A phenylalanine sat in the middle of this site, on a β-strand whose backbone was open to pairing with a partner. It belonged to our target, a Nocardia protein containing the allosteric (dimerisation) domain of 2-isopropylmalate synthase, LeuA.

Target sequence: MTFLALDPHAFVSAAPRTLRAESAGMSPAEFYDRYCQDSGPVRLSDWVAVGGRAAAYTATLEFADRLRTVATIGSPVAALTSALYEEGFPVEILQFHQRRTSEGTATFVQCEVNGKRGWGAALADDSAESSARAMISGINRLGS

Starting minibinder, 69 residues: MSKPPARTILEVDGPDGGLVSVTLEFPDADDPRELFRRYITRLFFAMPANVEEGLRVAAEVRREIAKRQ

Computed backbone of the complex, before any changes:
């Protein structure tokens, strides 16, 4: 859980203007609880970055009744989106914001699932992991 | 009666520390969700790993969208 960094305001301050307006008045802890959800219909586990000269990742998506392993080179968002669609989560990404902060890479994603829109967010040292976790958080916040 | 154009916004840090912001608008097409998925997947493949390459892809995607009108 990367939100427990030394300066949680760095993460919240990196949020785009529309998300900051929606979250006005929230403490950093409230922001984390609202937008960085680890629980829900999808869980991201077993994230493994393959080092070296190629940006390659493997990730496991946990659903209620099965596991789905996704391997990708380059963009985990595209690979995860495709896998999620096949598993019944037709997510569309309407906004993607990513900023480097002193506490890691902050990612904020506005997702749409079944006509509902909402934000998911994450903070991680690896930018690809940050992107994947933000997308999963958005899906989990929207439900299924 | 016309549908508003679908749009997406991507923002990342540039190599000089400034914010790089890309907005794509998808015109009123028969299947705006398919166009959105198709072009956004290409941009996400490039953008998070390499901002300069992502900007080239965004320009290419904009040209492709314009040709379909």
């Amino acid at each position: 859980m990367t939100f427990l960094a030394l300066d949680p305001h760095a993460f919240v301050s990196a949020a785009p203007r529309t998300l900051r307006a929606e979250s006005a008045g929230m403490s950093p802890a409230e922001f984390y609880d609202r937008y960085c959800q680890d629980s829900g219909p999808v869980r991201l586990s077993d994230w493994v970055a393959v080092g070296g000269r190629a940006a390659a990742y493997t990730a496991t998506l946990e659903f209620a009744d099965r596991l789905r392993t996704v391997a990708t080179i380059g963009s985990p968002v595209a690979a995860l989106t495709s896998a999620l669609y096949e598993e019944g989560f037709p997510v569309e990404i309407l906004q993607f914001h990513q900023r480097r902060t002193s506490e890691g890479t902050a990612t904020f994603v506005q997702c749409e699932v079944n006509g509902k829109r909402g934000w998911g967010a994450a903070l991680a040292d690896d930018s690809a992991e940050s992107s994947a976790r933000a997308m999963i958080s958005g899906i989990n916040r929207l439900g299924s | 009666m016309s549908k508003p154009p679908a749009r997406t916004i991507l923002e990342v840090d540039g190599p000089d520390g400034g914010l790089v912001s890309v907005t794509l608008e998808f015109p009123d097409a028969d299947d705006p969700r398919e166009l959105f998925r198709r072009y956004i997947t290409r941009l996400f493949f490039a953008m998070p790993a390499n901002v300069e390459e992502g900007l080239r892809v965004a320009a290419e995607v904009r040209r492709e969208i314009a040709k379909r009108q």

Every gain, loss and tie you will meet here was computed rather than measured, as was every structure.

At the start, the binder's first strand paired with target L94, F96 and Q98. Its first helix faced target E92 and E112, while its second lay against F96 and the region from G74 to V77. Each variant was built on the best design so far, which I'll call the reference, and compared with it.

## Variant 1: E11R and R37K

The pair E11R and R37K ranked worse. Binder E11 had paired with the target strand and hydrogen-bonded to H97, while R37 only grazed target Y85 and E92. Reversing the charge beside H97 may have hurt, but the variant could not be placed reliably, and neither substitution was tested alone.

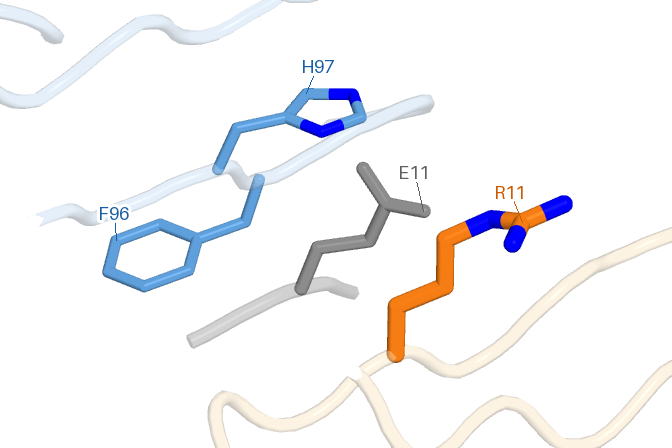
E11R laid onto the earlier pose near target F96 and H97, with the old side chain gray, the new one orange and target residues blue. Dashes in these pictures mark polar contacts in a single prediction; the text follows the consensus of the predictions, so the two can differ.

## Variant 2: D13E

With D13E, computed binding went down. Binder D13 had formed a salt bridge with target R99 and a hydrogen bond to the backbone of R100. Glutamate kept the charge, so its extra length was the likely problem, although its contacts remained uncertain.

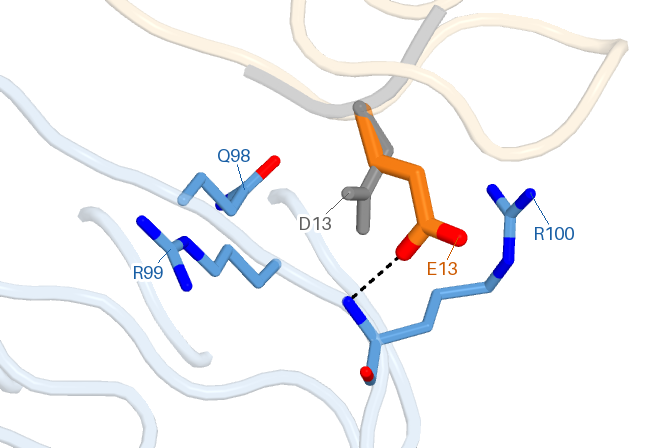
D13E beside target Q98, R99 and R100.

## Variant 3: L10I and F45D

Together, L10I and F45D came out far ahead and became the reference. Binder position 10 rested against target F96 both before and after. F45 had lain on target G74 and S75, whereas D45 touched S75, P76 and V77 and hydrogen-bonded to the backbone of V77 and A78.

The first turn of a helix exposes backbone NH groups, which suit a small, negative side chain. Capping the target helix this way plausibly explained the gain, though L10I may have shared in it. Binder T8 and R33 also added contacts.

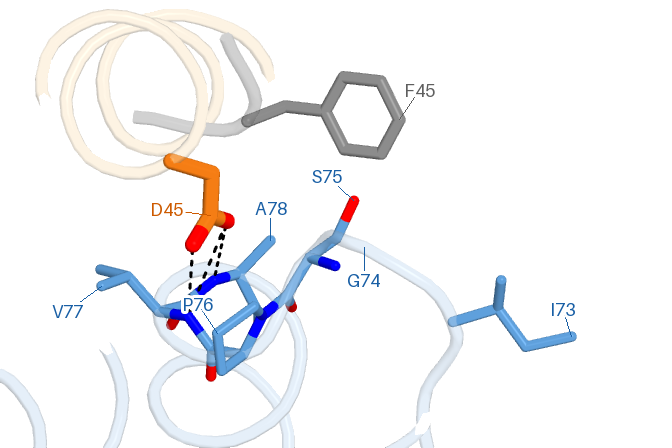
F45D against the target stretch from I73 to A78.

## Variant 4: D13W

D13W was predicted to destabilize the complex severely. Tryptophan removed the carboxylate that had engaged target R99 and the R100 backbone, and no dependable binding arrangement emerged. This reference apparently needed those interactions or could not accommodate the bulk.

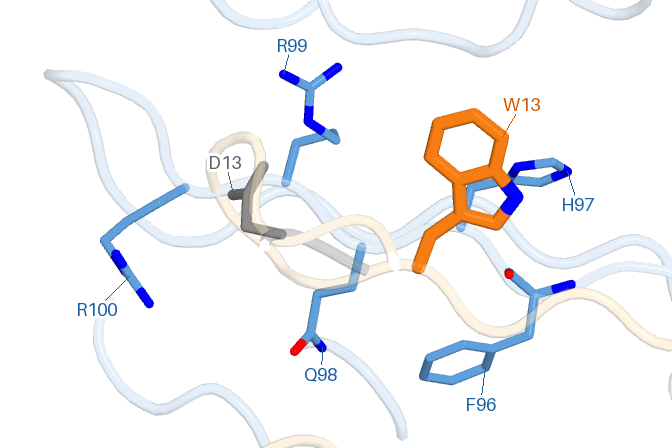
D13W overlaid on the earlier pose, along target F96 to R100.

## Variant 5: T8I and E11D

Combining T8I with E11D ranked far worse. Binder T8 had hydrogen-bonded to the backbone of target I93, and E11 to H97. Isoleucine lacks a hydroxyl and aspartate has less reach, so either bond might have suffered, but the modelled complex was too uncertain to tell.

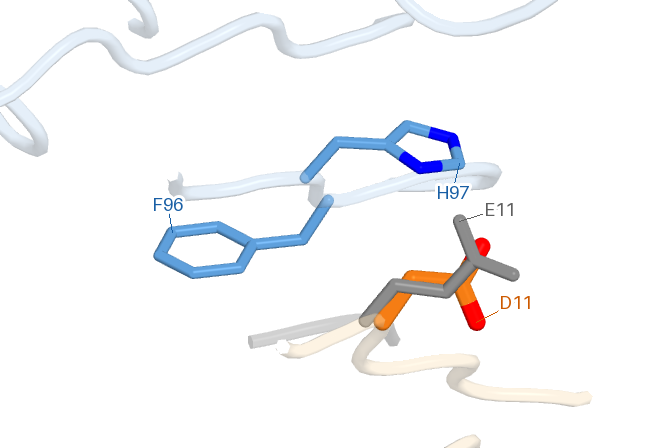
E11D placed on the earlier pose beside target F96 and H97.

## Variant 6: E11L and T41Q

E11L with T41Q fell far behind in the prediction. Leucine could not reproduce binder E11's side-chain hydrogen bond to target H97. On the second helix, T41 had nestled against target V77, A78 and T81, where a longer glutamine may have been crowded. With no trustworthy structure, the cause stayed open.

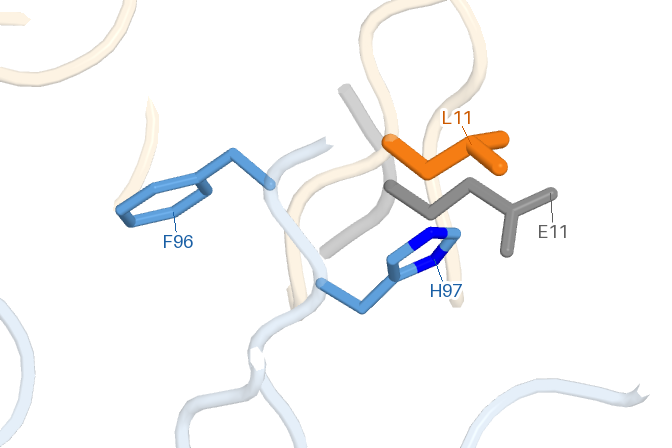
E11L superimposed on the earlier pose, with target F96 and H97.

## Variant 7: T8I and P48M

Computed binding dropped sharply with T8I and P48M. Binder T8 had bonded to the target I93 backbone, and P48 had touched F96; their replacements could not be located with confidence. Both variants containing T8I had now fared badly, which cast suspicion on it without isolating it.

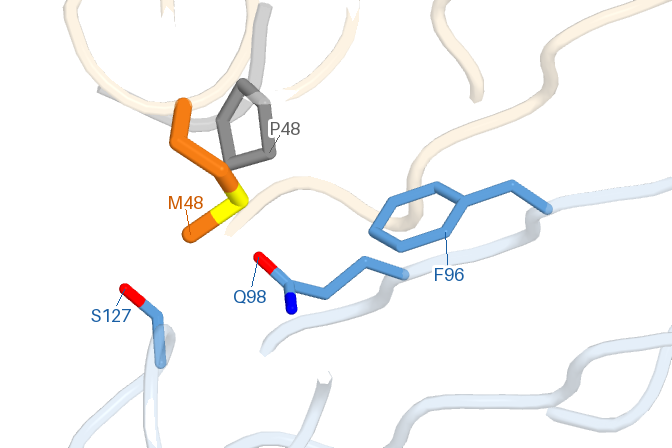
P48M set onto the earlier pose near target F96, Q98 and S127.

## Variant 8: F44I

F44I was predicted to stabilize the complex and was carried forward. Binder I44 met the same hydrophobic patch as the phenylalanine had: target V77, I93 and F96. Elsewhere, binder T8 gained contact with target L94 and R33 lost some interactions. The smaller, branched side chain perhaps fitted better, though the unchanged partners did not explain the gain.

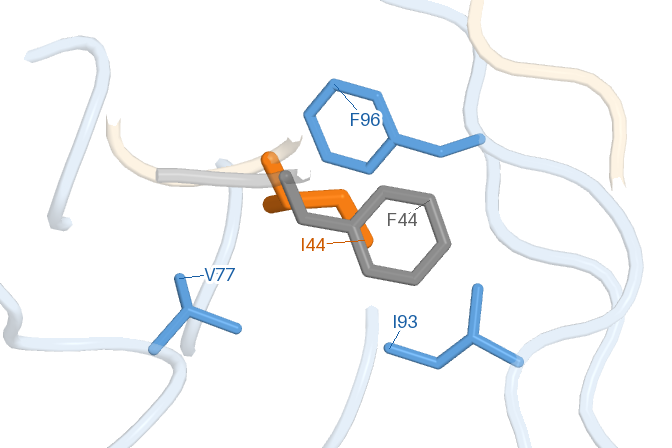
F44I among target V77, I93 and F96.

## Variant 9: I9Q and V12S

The prediction put I9Q with V12S behind the reference. Binder Q9 preserved the backbone pairing with target L94 and F96 but lost isoleucine's packing against Q95. Binder V12 had brushed target F96 and Q98, and serine brushed only Q98. Making the strand more polar probably cost packing at one or both positions.

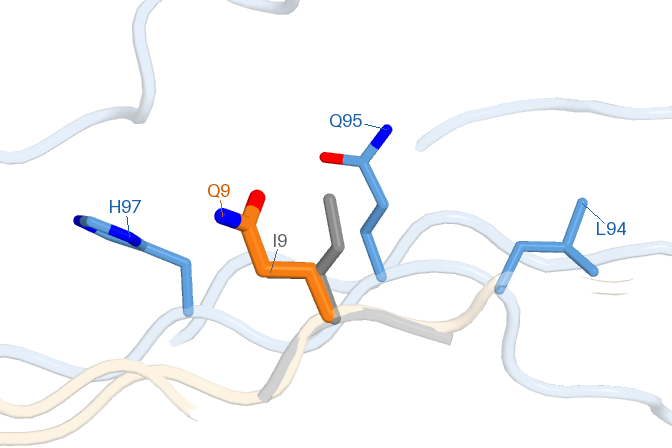
I9Q next to target L94, Q95 and H97.

## Variant 10: I9L and P32R

I9L plus P32R ranked better, giving us a new reference. Binder L9 maintained the strand pairing and reached target H97 as well as Q95. On the first helix, P32 had made no lasting contact, whereas R32 lay against target L94 and formed salt bridges with E92 and E112, despite the like charge of R117 nearby.

Binder F36 also gained packing, while T8 and R37 lost contacts. Broader strand packing and complementary charge could each have contributed.

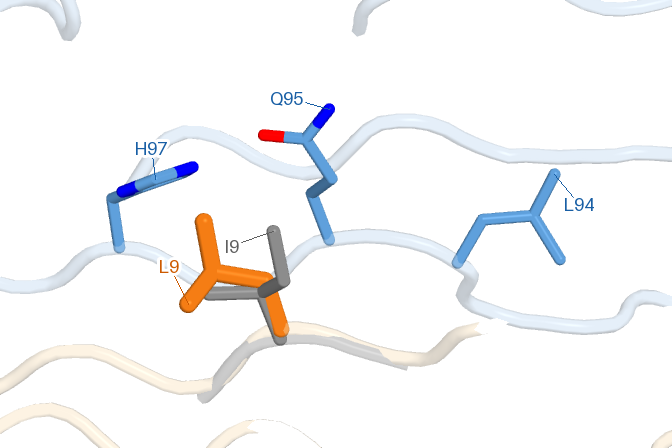
I9L with target L94, Q95 and H97.

## Variant 11: D13I and R32K

D13I and R32K together lowered computed binding. Binder I13 still touched target R99 and gained backbone pairing with Q98, but gave up the R99 salt bridge and the bond to R100. K32, though still positive, held no steady contact. Arginine's broad charged tip may have spanned target E92 and E112 better, but either substitution could have caused the decline.

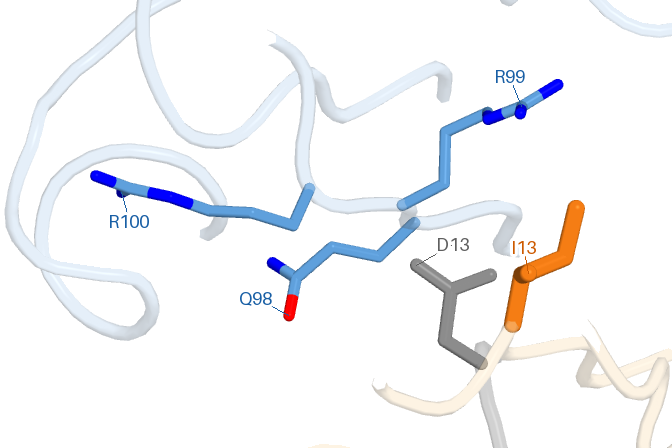
D13I alongside target Q98, R99 and R100.

## Variant 12: L9V

L9V came out behind in the prediction. The backbone pairing survived, but the shorter valine no longer reached target Q95 or H97, and binder R32 lost its salt bridges. Position 9 seemed to need reach as well as hydrophobicity.

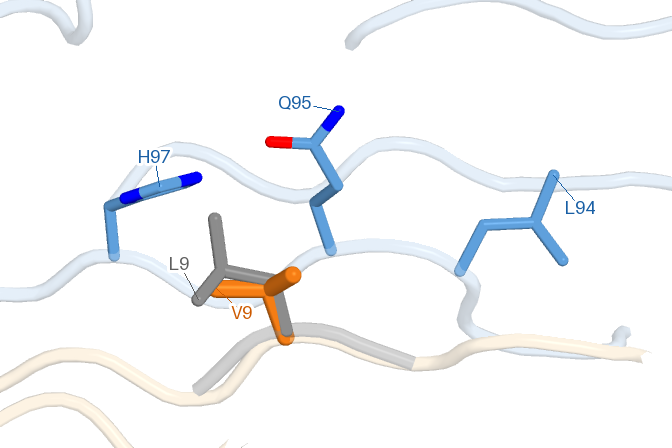
L9V opposite target L94, Q95 and H97.

## Variant 13: D13W and R37T

D13W paired with R37T ranked about level, and the reference stayed. Binder W13 traded aspartate's polar contacts for backbone pairing with target Q98 while still leaning on R99. T37 touched target Y85, as arginine had.

Recall how costly D13W had been alone. The intervening substitutions may have made the interface more tolerant, or R37T may have compensated.

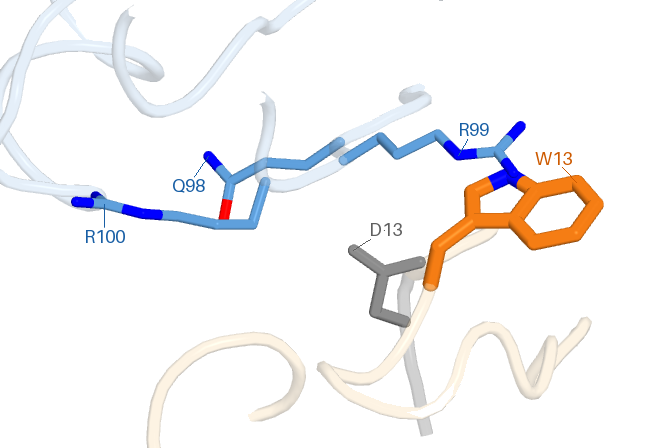
D13W near target Q98, R99 and R100.

## Variant 14: E11Y

E11Y left computed binding essentially unchanged and was not kept. Tyrosine lost the hydrogen bond to target H97 but still packed there, with backbone pairing intact. That bond therefore looked dispensable in this reference. The earlier losses involving position 11 might have reflected side-chain shape, the accompanying substitutions or less tolerant references.

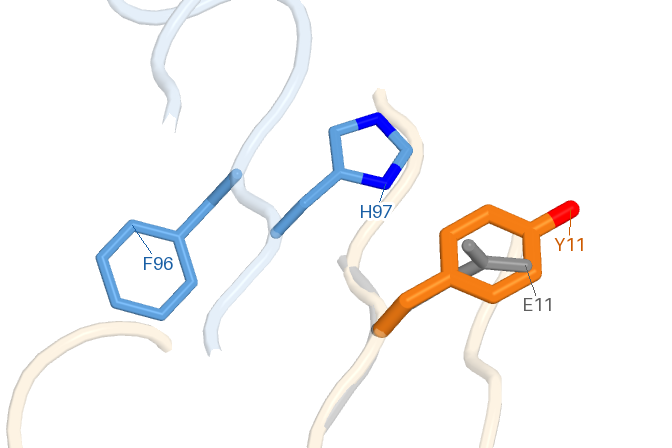
E11Y beside target F96 and H97.

## Variant 15: L19Q

The prediction for L19Q was roughly a tie, so leucine remained. On the binder's second strand, Q19 retained contact with target R99 and added a hydrogen bond to it, while binder D13 lost its salt bridge to that arginine. One polar interaction may simply have replaced another.

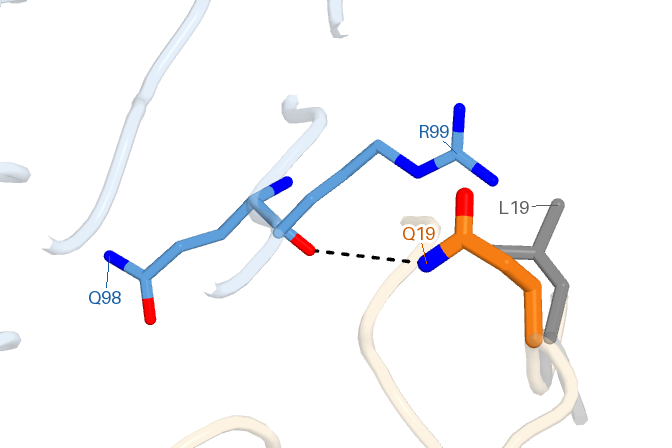
L19Q with target Q98 and R99.

## Variant 16: P48M

P48M alone ranked about the same and was not adopted. Methionine kept proline's contacts with target F96 and Q98 and extended to S127 and S131, without predicted benefit. This pointed further toward T8I as the trouble in variant 7, although the reference had changed since then.

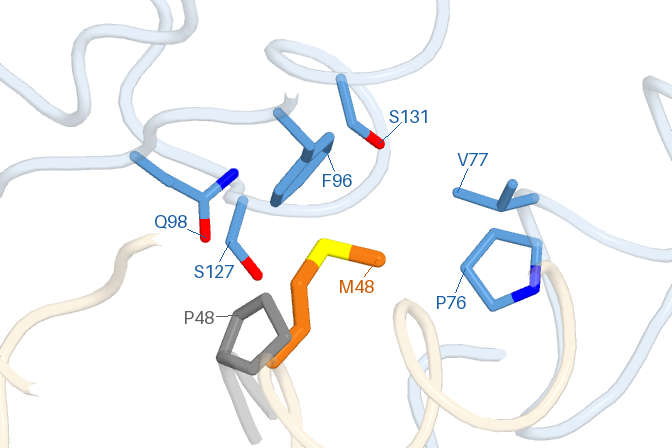
P48M amid target P76, V77, F96, Q98, S127 and S131.

## What the predictions favored

The best design overall was variant 10, carrying I9L, L10I, P32R, F44I and F45D. It ranked far better than the start, and its interface was predicted with confidence.

Final sequence: MSKPPARTLIEVDGPDGGLVSVTLEFPDADDRRELFRRYITRLIDAMPANVEEGLRVAAEVRREIAKRQ

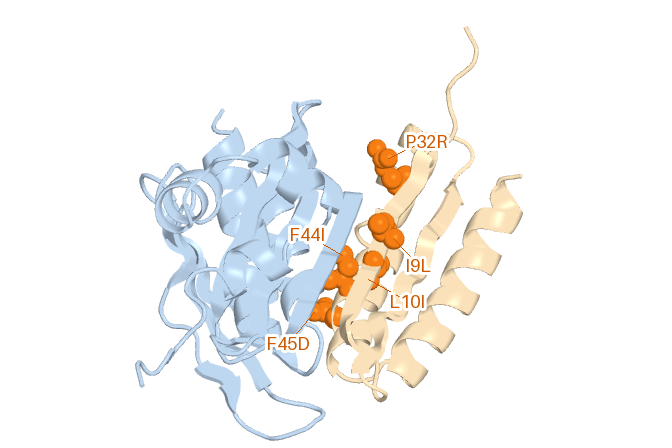
The final complex, with the target pale blue, the binder pale orange and side chains that differ from the start as orange spheres.

So what did this target want? The predictions favored a binder strand paired through positions 9 and 11 with target L94, F96 and Q98, with leucine at 9 reaching Q95 and H97. Around target F96 they favored compact hydrophobic side chains, notably binder I44, alongside I10, V12 and P48. Binder F36 and T41 covered the neighboring helix around target T81.

Charged binder residues framed that core: D45 at the helix start formed by target V77 and A78, R32 and R33 facing E92 and E112, and D13 beside R99 and R100. Remember that D45 and R32 each arrived with a second substitution.

The predictions argued against shortening position 9 or lengthening D13 to glutamate. Less directly, through paired substitutions, they disfavored polar residues at 9 and 12, isoleucine at 8, lysine at 32 and glutamine at 41. Positions 11, 13, 19 and 48 tolerated certain replacements in the best design, but none of those raised computed binding.